Designing a nanobody against an acylphosphatase

The target is an acylphosphatase from an Erysipelotrichaceae bacterium.

Target sequence: MENNIRYLMIAQGRVQRVGFRNYCRLYALKNNITGSVKNLDNDMVQIEAQGTKENLDKFIKAIKLGNMFIRVDDLSFKKIPLKENEKNFITIY

Starting nanobody, numbered sequentially along the chain: QVQLQESGGGLVQPGGSLRLSCAASGSISRIHFLGWYRQPPGKQREWVATIFISGRIYYADSVKGRFAISRDNAKNTVYLQMNDLKPEDTAVYYCNATRNSRESWGQGTQVTVSS

Co-folded model of the target and the binder:
Amino acid sequence: MENNIRYLMIAQGRVQRVGFRNYCRLYALKNNITGSVKNLDNDMVQIEAQGTKENLDKFIKAIKLGNMFIRVDDLSFKKIPLKENEKNFITIY
Amino acid sequence: QVQLQESGGGLVQPGGSLRLSCAASGSISRIHFLGWYRQPPGKQREWVATIFISGRIYYADSVKGRFAISRDNAKNTVYLQMNDLKPEDTAVYYCNATRNSRESWGQGTQVTVSS
């Protein structure tokens, strides 16, 4: 019945120092997404997100939308192997 | 848009090794993920390996342990080290660069593994 998918995503734009990582955590919680979010050294943000296809589509739509401070100009993602027993969506520093 | 050119293909015996190179016409330092695909004779193109801008790496099960992808940002080049080659690895190998659904592909390099 349920088929989980895991994506690794790279976000680029105005996504650092604008609350984007917290934004990702909030929408991950809303959509039952587990994973992580991490600022990269090069003004990009890496996101790992795991959930059902339906929930991932909602999550992706939300993070692409952004807000007054967050502007996602480019979001690339690719399916990666599932992670077992992941329960939370965390920020990695 | 970045242009990609593969090299390093050729004819090799089973158990042999080859190193493929993919030279980019511009900087690869901001490309989200770079990868290798291959198209065996008479089959659809299949994924081989991906290296993400963060350094995370993933391989197809069929090549895991035998192939190693790497990148050199200073040289704008992506590599595929292929060891313990088998006849089923025979294919045209393509380099790919992806940034938000925008893909760039090389023209391919032939790898033939035969006795």
């Amino acid at each position: 019945m349920e088929n989980n998918i895991r994506y690794l995503m790279i976000a680029q734009g105005r996504v650092q120092r604008v609350g984007f990582r917290n934004y990702c955590r909030l929408y991950a919680l809303k959509n039952n997404i587990t994973g992580s979010v991490k600022n990269l050294d090069n003004d990009m943000v890496q996101i790992e997100a795991q959930g059902t296809k339906e929930n991932l589509d909602k999550f992706i739509k939300a993070i692409k939308l952004g807000n007054m401070f967050i502007r996602v100009d480019d979001l690339s993602f690719k399916k990666i192997p599932l992670k077992e027993n992941e329960k939370n969506f965390i920020t990695i520093y | 848009q970045v242009q990609l050119q593969e090299s390093g293909g050729g004819l090799v015996q089973p158990g042999g090794s080859l190193r493929l190179s993919c030279a980019a016409s511009g900087s690869i330092s901001r490309i989200h993920f770079l990868g290798w695909y291959r198209q065996p004779p008479g089959k659809q193109r299949e994924w081989v390996a991906t290296i993400f801008i963060s350094g995370r790496i993933y391989y197809a099960d069929s090549v895991k342990g035998r192939f190693a992808i790497s990148r050199d940002n200073a040289k704008n080049t992506v590599y595929l080290q292929m060891n313990d080659l088998k006849p089923e690895d025979t294919a045209v190998y393509y380099c790919n660069a992806t940034r938000n659904s925008r893909e760039s592909w090389g023209q391919g390099t032939q790898v033939t593994v035969s006795s």

All structures and outcomes here are predictions from a model, and none has been checked by experiment.

1. Against the starting design, our first reference, the mutant with R30→S and S54→T loses on predicted affinity. In the binder's CDR1 loop, R30 forms a salt bridge with target D43 and rests against target M44, whereas serine holds neither. In CDR2, T54 still touches target L40 but lacks the hydrogen bond that S54 makes to target Q46. Either loss could explain the result, and new contacts elsewhere with target L8 and K78 do not compensate. The reference stays.

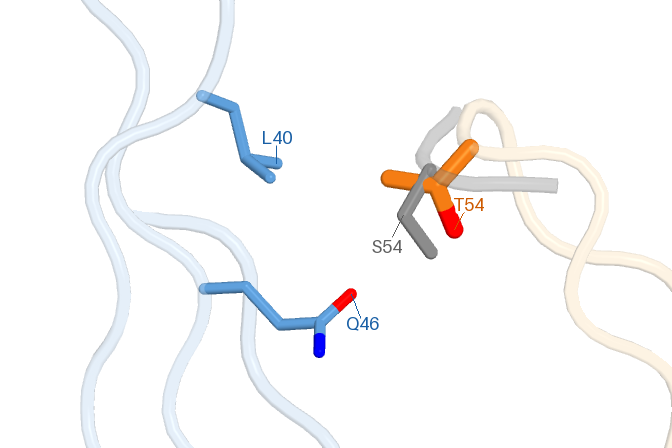
S54→T beside target L40 and Q46, with the old side chain in gray, the new one in orange and target residues in blue. Each close-up shows one of several predicted models, with close polar atoms joined by dashes; the discussion ignores those that don't recur across predictions.

2. In this model, R56→T appears to leave the nanobody better at binding the target. The CDR2 arginine lies against target L8 and forms a salt bridge with target E48. Threonine keeps the L8 contact and trades the salt bridge for a hydrogen bond to target Q46. A short side chain has less freedom to lose on binding, which may be why the trade pays. This mutant becomes the reference.

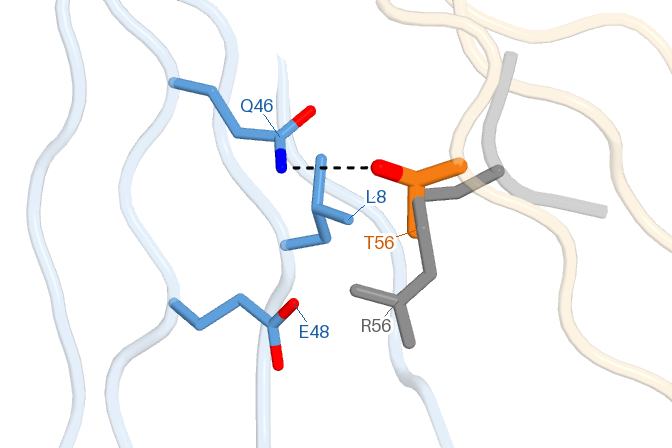
R56→T with target L8, Q46 and E48.

3. The pair I53→L and N100→K is worth a look, because it greatly impairs predicted binding. In CDR2, I53 touches target I10 and M44, while leucine retains only M44. In CDR3, K100 preserves the contact with target D74 and the backbone hydrogen bond to target S76. Target K78 gains a salt bridge to binder E103 but loses its packing with binder T50 and F52. The disturbance thus spreads beyond the replacements, and we cannot assign it to either. Neither is kept.

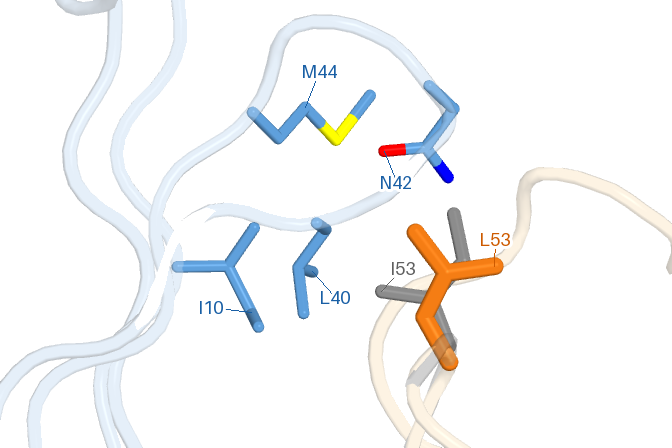
I53→L among target I10, L40, N42 and M44.

4. The mutant with T50→Y and R99→E is built from the reference, and is predicted to bind neither more strongly nor more weakly. Tyrosine in CDR2 leans on target K78 as threonine does. In CDR3, R99 only grazes target Q12 and S76, and glutamate finds no lasting partner. Binder T98 and S101 gain hydrogen bonds while framework Y37 loses its bond to target K78, so gains and losses may cancel. The reference is unchanged.

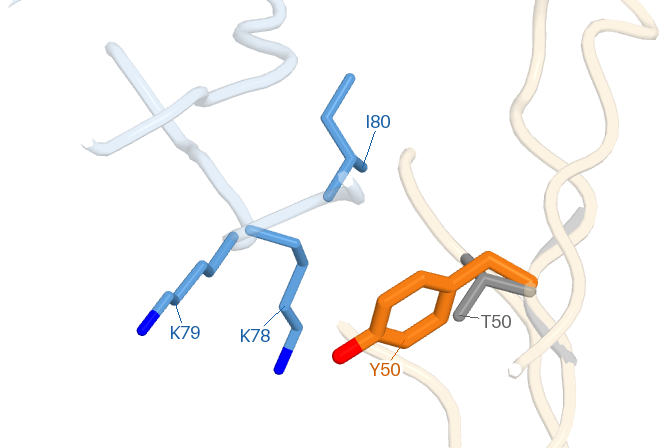
T50→Y near target K78, K79 and I80.

5. With S54→E and T98→I, the predicted interaction with the target suffers badly. In the reference, binder S54 sits against target L40 and hydrogen-bonds to target Q46, while T98 in CDR3 only brushes target K78. The mutant cannot be placed reliably on the target, so there are no new contacts to read. A longer, charged residue may fit poorly at position 54, but that replacement is not tested alone. Both are dropped.

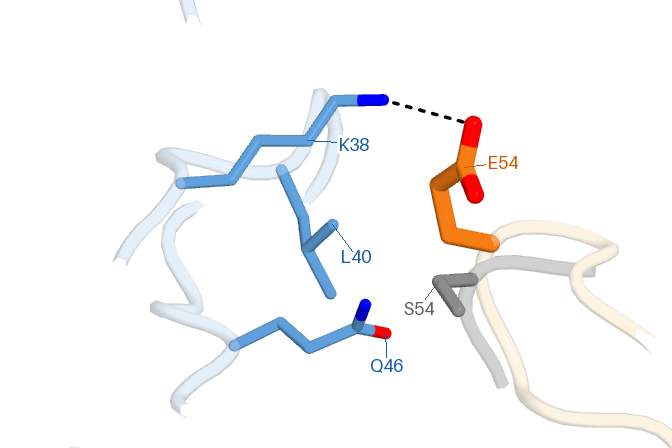
S54→E with target K38, L40 and Q46.

6. Against the reference, the R99→H mutant ties on computed affinity. The arginine skims target Q12 and S76, and histidine skims only Q12. This CDR3 side chain seems to contribute little, which agrees with the tolerance of glutamate in mutant 4. The reference keeps R99.

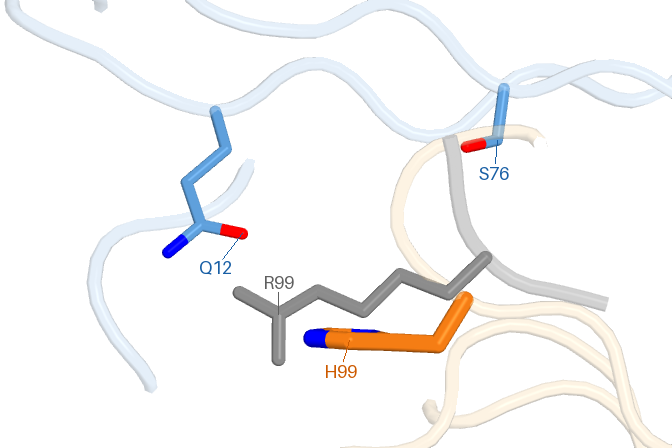
R99→H near target Q12 and S76.

7. In this model, F33→W and N96→I together appear to make the nanobody a better binder. Tryptophan in CDR1 covers the same target residues as phenylalanine does in the reference: I10, S76, F77 and K78. In CDR3, position 96 goes from a glancing touch on target K78 to no stable contact. The larger ring plausibly covers these target strands more fully, although an indirect effect of I96 cannot be excluded. Both replacements enter the reference.

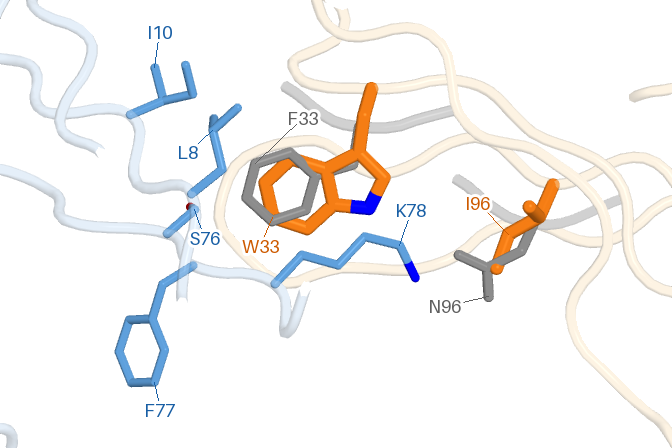
F33→W and N96→I with target L8, I10, S76, F77 and K78.

8. Combining S54→N with Y58→S severely impairs modelled binding, and no trustworthy arrangement of the complex emerges. In the reference, Y58 of CDR2 hydrogen-bonds to target E48 and lies over target I80 and P81, a span that serine is probably too short to cover. Asparagine also adds bulk where binder S54 meets target L40 and Q46. Either change could be responsible, and neither is kept.

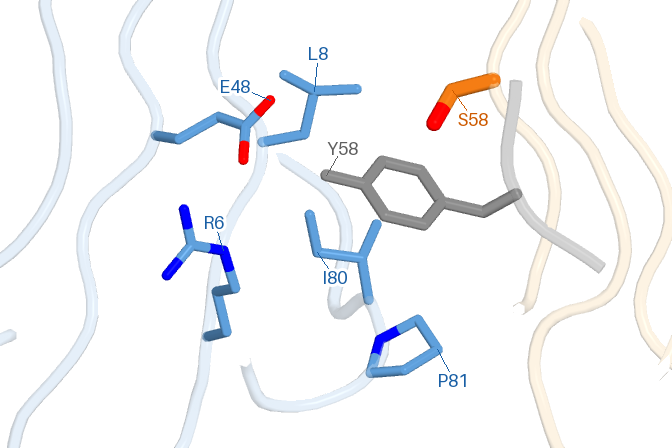
Y58→S with target R6, L8, E48, I80 and P81.

9. Built from the reference, the R30→Y mutant is expected to bind about equally well. The salt bridge to target D43 disappears and tyrosine makes no persistent contact, while binder Y58 settles against target E48. The bridge therefore looks dispensable, perhaps because water competes well for exposed charges. In hindsight, this points toward S54→T as the costlier part of mutant 1. R30 remains.

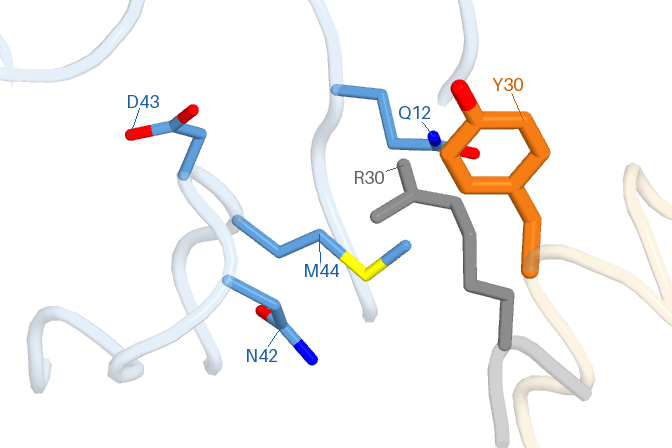
R30→Y near target Q12, N42, D43 and M44.

10. The predicted interaction between the target and the F52→L mutant suffers greatly. In CDR2, F52 nestles against target L8, K78 and I80, whereas the leucine mutant has no dependable placement. Leucine, isoleucine and the hydrocarbon stem of lysine give the target a greasy patch here. Because the replacement is also hydrophobic, we infer that the ring's size and flat shape matter. F52 stays.

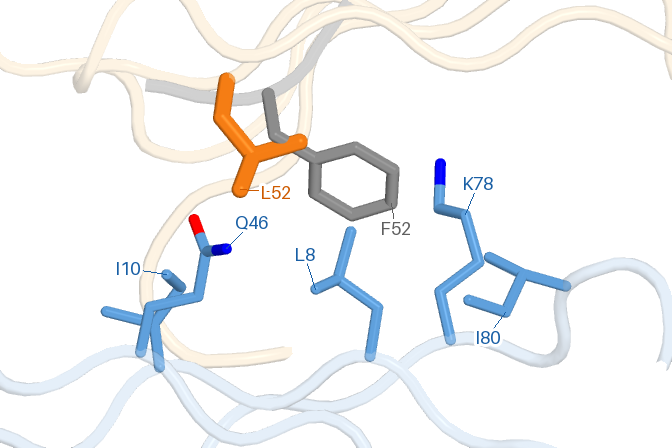
F52→L among target L8, I10, Q46, K78 and I80.

11. Against the reference, the mutant with Y59→F and I96→N wins on predicted affinity. Position 59 in CDR2 just brushes target P81 with either ring. Position 96, now back to its original asparagine, has no regular partner before or after. Binder H32 even loses a hydrogen bond to target S76, so the contacts do not explain the gain. This mutant becomes the reference, carrying T56, W33 and F59.

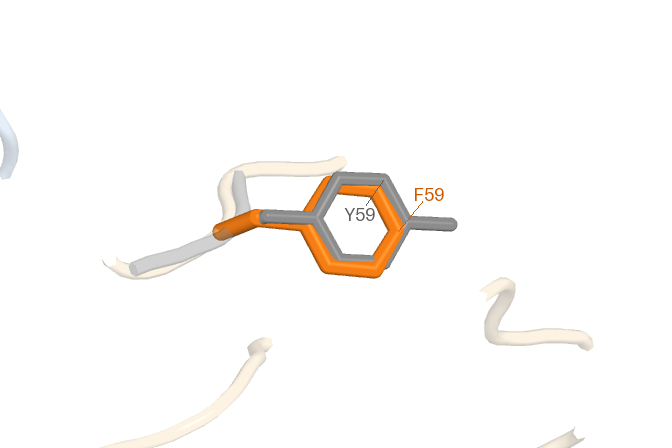
Y59→F, with no target residue close enough to be drawn.

12. In this model, I53→F with F59→W appears to leave the nanobody far worse at binding. In the current reference, I53 touches only target M44, while phenylalanine also reaches target loop residues L40, D41 and N42. Meanwhile, binder R30, H32 and W33 lose contact with target D43, M44 and I10, respectively. Binder W59 still only grazes target P81. Bulk at position 53 may pry CDR1 away, so a residue that touches more need not help the whole interface. Neither replacement is kept.

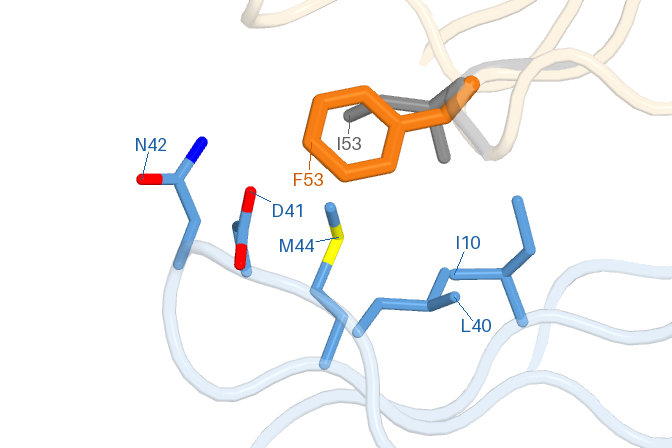
I53→F with target I10, L40, D41, N42 and M44.

13. The pair R30→F and F52→V deserves a look, because it impairs computed binding. Binder F30 gives up the salt bridge to target D43 and merely skims target N42. Binder V52 holds target L8 but no longer reaches K78 or I80. Since an aromatic residue at position 30 is tolerated in mutant 9, the smaller side chain at 52 is the likelier cause. The reference stands.

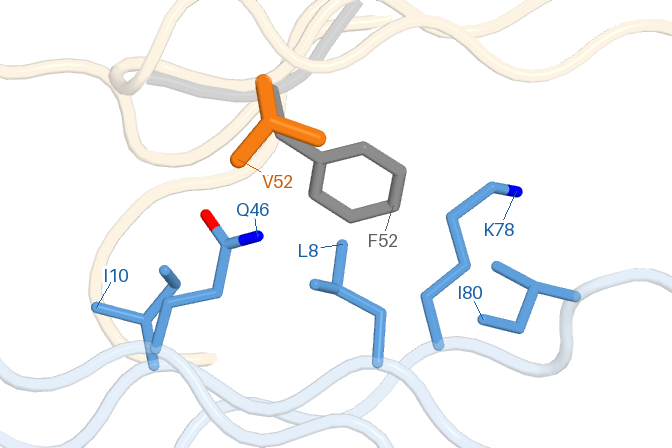
F52→V among target L8, I10, Q46, K78 and I80.

14. The mutant with F52→Y and Y58→V, made from the reference, is predicted to be much the weaker binder. Y52 keeps target L8 and I80 but loses K78, possibly because its hydroxyl suits the greasy patch poorly. V58 retains target P81 but gives up I80, along with the packing and hydrogen bond at target E48. Both CDR2 positions lose contacts, so their shares cannot be separated, and both replacements are discarded.

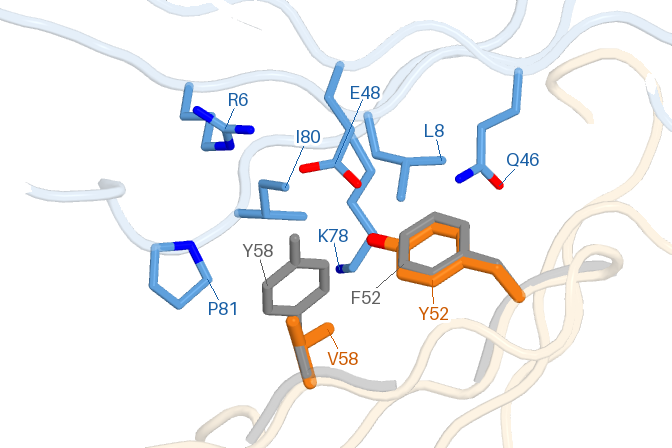
F52→Y and Y58→V with target L8, E48, K78, I80, P81 and their neighbors.

15. The modelled interaction between the target and the S29→A mutant is essentially unaffected. Neither serine nor alanine engages the target steadily, so the hydroxyl probably has no job at the interface. Belonging to CDR1 does not by itself make a residue a contact. The reference keeps S29.

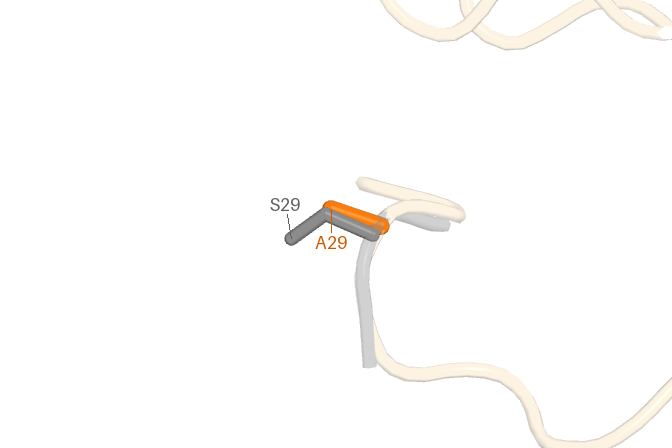
S29→A, with no target residue near enough to show.

16. Against the reference, the S54→F mutant loses heavily on predicted affinity. Serine fits beside target L40 and hydrogen-bonds to target Q46, while the mutant yields no credible complex. A phenyl ring cannot make that bond and probably lacks room. Every mutant with threonine, glutamate or asparagine here also fares worse, and this lone replacement strengthens the case for a very small polar residue. S54 stays.

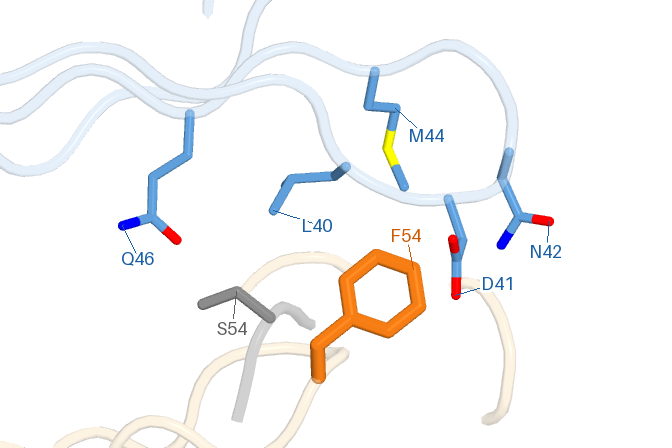
S54→F with target L40, D41, N42, M44 and Q46.

17. In this model, F52→L with S101→K appears to leave binding far weaker, and the nanobody's position on the target is uncertain. In the reference, S101 of CDR3 hydrogen-bonds to target S76 through both backbone and side chain, and binder F52 covers target L8, K78 and I80. F52→L alone causes a large drop in mutant 10, so we learn little about lysine at 101. Neither replacement is kept.

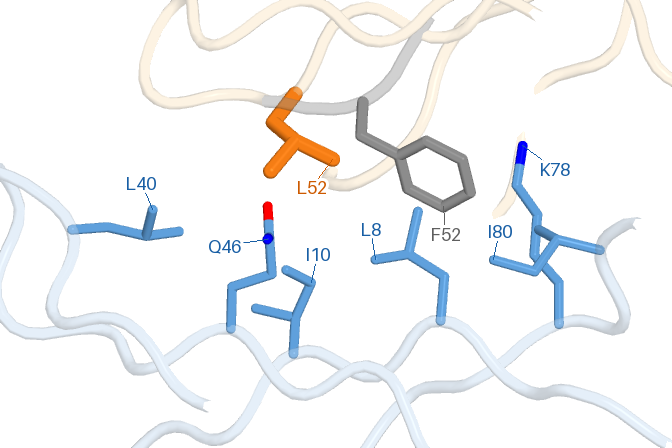
F52→L with target L8, I10, L40, Q46, K78 and I80.

18. Pairing F52→A with I53→P sharply impairs predicted binding. Alanine leaves target K78 and I80 and scarcely reaches L8, while proline contacts target I10 instead of M44. Binder W33 and Y58 now touch target L8, but binder H32 loses target I10 and Q12, and binder R30 loses its salt bridge. Removing the ring and constraining the CDR2 backbone may together shift how the nanobody sits. The reference is unchanged.

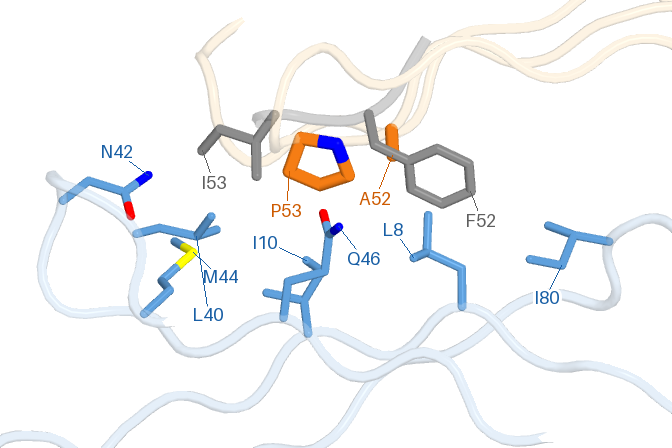
F52→A and I53→P with target L8, I10, M44, I80 and their neighbors.

19. The mutant with R30→Y and T56→S is built from the reference, and is computed to be the weaker binder. Y30 exchanges the salt bridge to target D43 for a faint touch on target M44. S56 keeps the hydrogen bond to target Q46 but loses target L8, which binder Y58 picks up. R30→Y alone is neutral on an earlier reference, suggesting that threonine's methyl group against L8 is what is missed. Neither replacement is kept.

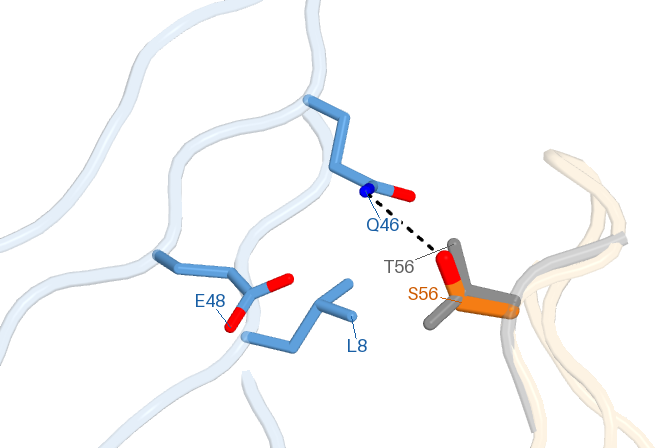
T56→S with target L8, Q46 and E48.

The best design overall is mutant 11, which differs from the start by F33→W, R56→T and Y59→F. It is predicted to bind far better than the starting nanobody, and its interface is modelled with confidence.

Final sequence: QVQLQESGGGLVQPGGSLRLSCAASGSISRIHWLGWYRQPPGKQREWVATIFISGTIYFADSVKGRFAISRDNAKNTVYLQMNDLKPEDTAVYYCNATRNSRESWGQGTQVTVSS

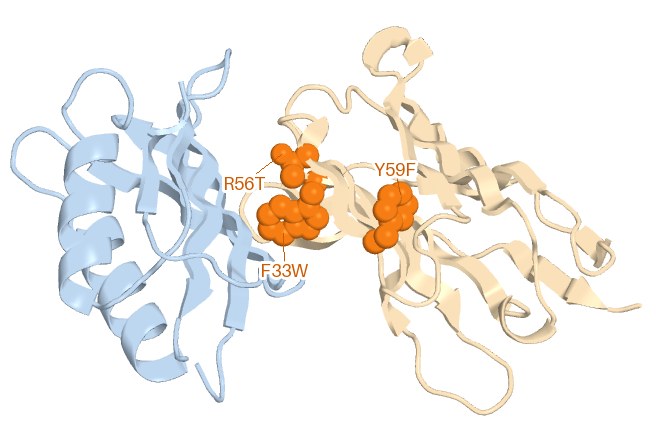
The whole final complex, with the target in pale blue, the binder in pale orange and the side chains that differ from the start as orange spheres.

For this target, the predictions favor aromatic side chains laid across its strands and the adjoining loop. Binder position 52 prefers phenylalanine against target L8, K78 and I80, and every mutant with a smaller or hydroxylated residue there fares worse. Binder W33 covers target I10 and S76 through K78, while binder Y58 spans target E48, I80 and P81, though the evidence for these rings comes from paired replacements.

Near target Q46, the predictions favor small hydrogen-bonding residues on the binder: serine at 54, and threonine at 56, which also reaches target L8. Isoleucine remains the best-supported choice at binder position 53, beside target M44. Binder H32, Y37 and S101 add hydrogen bonds to target Q12, K78 and S76, respectively, but their individual worth is untested. Binder positions 29, 30 and 99 tolerate the single replacements tried, and F59 accompanies a gain that its contacts do not explain. The predictions argue against shrinking the rings at binder positions 52 and 58, enlarging 53 or 54, and assuming that every salt bridge is worth keeping.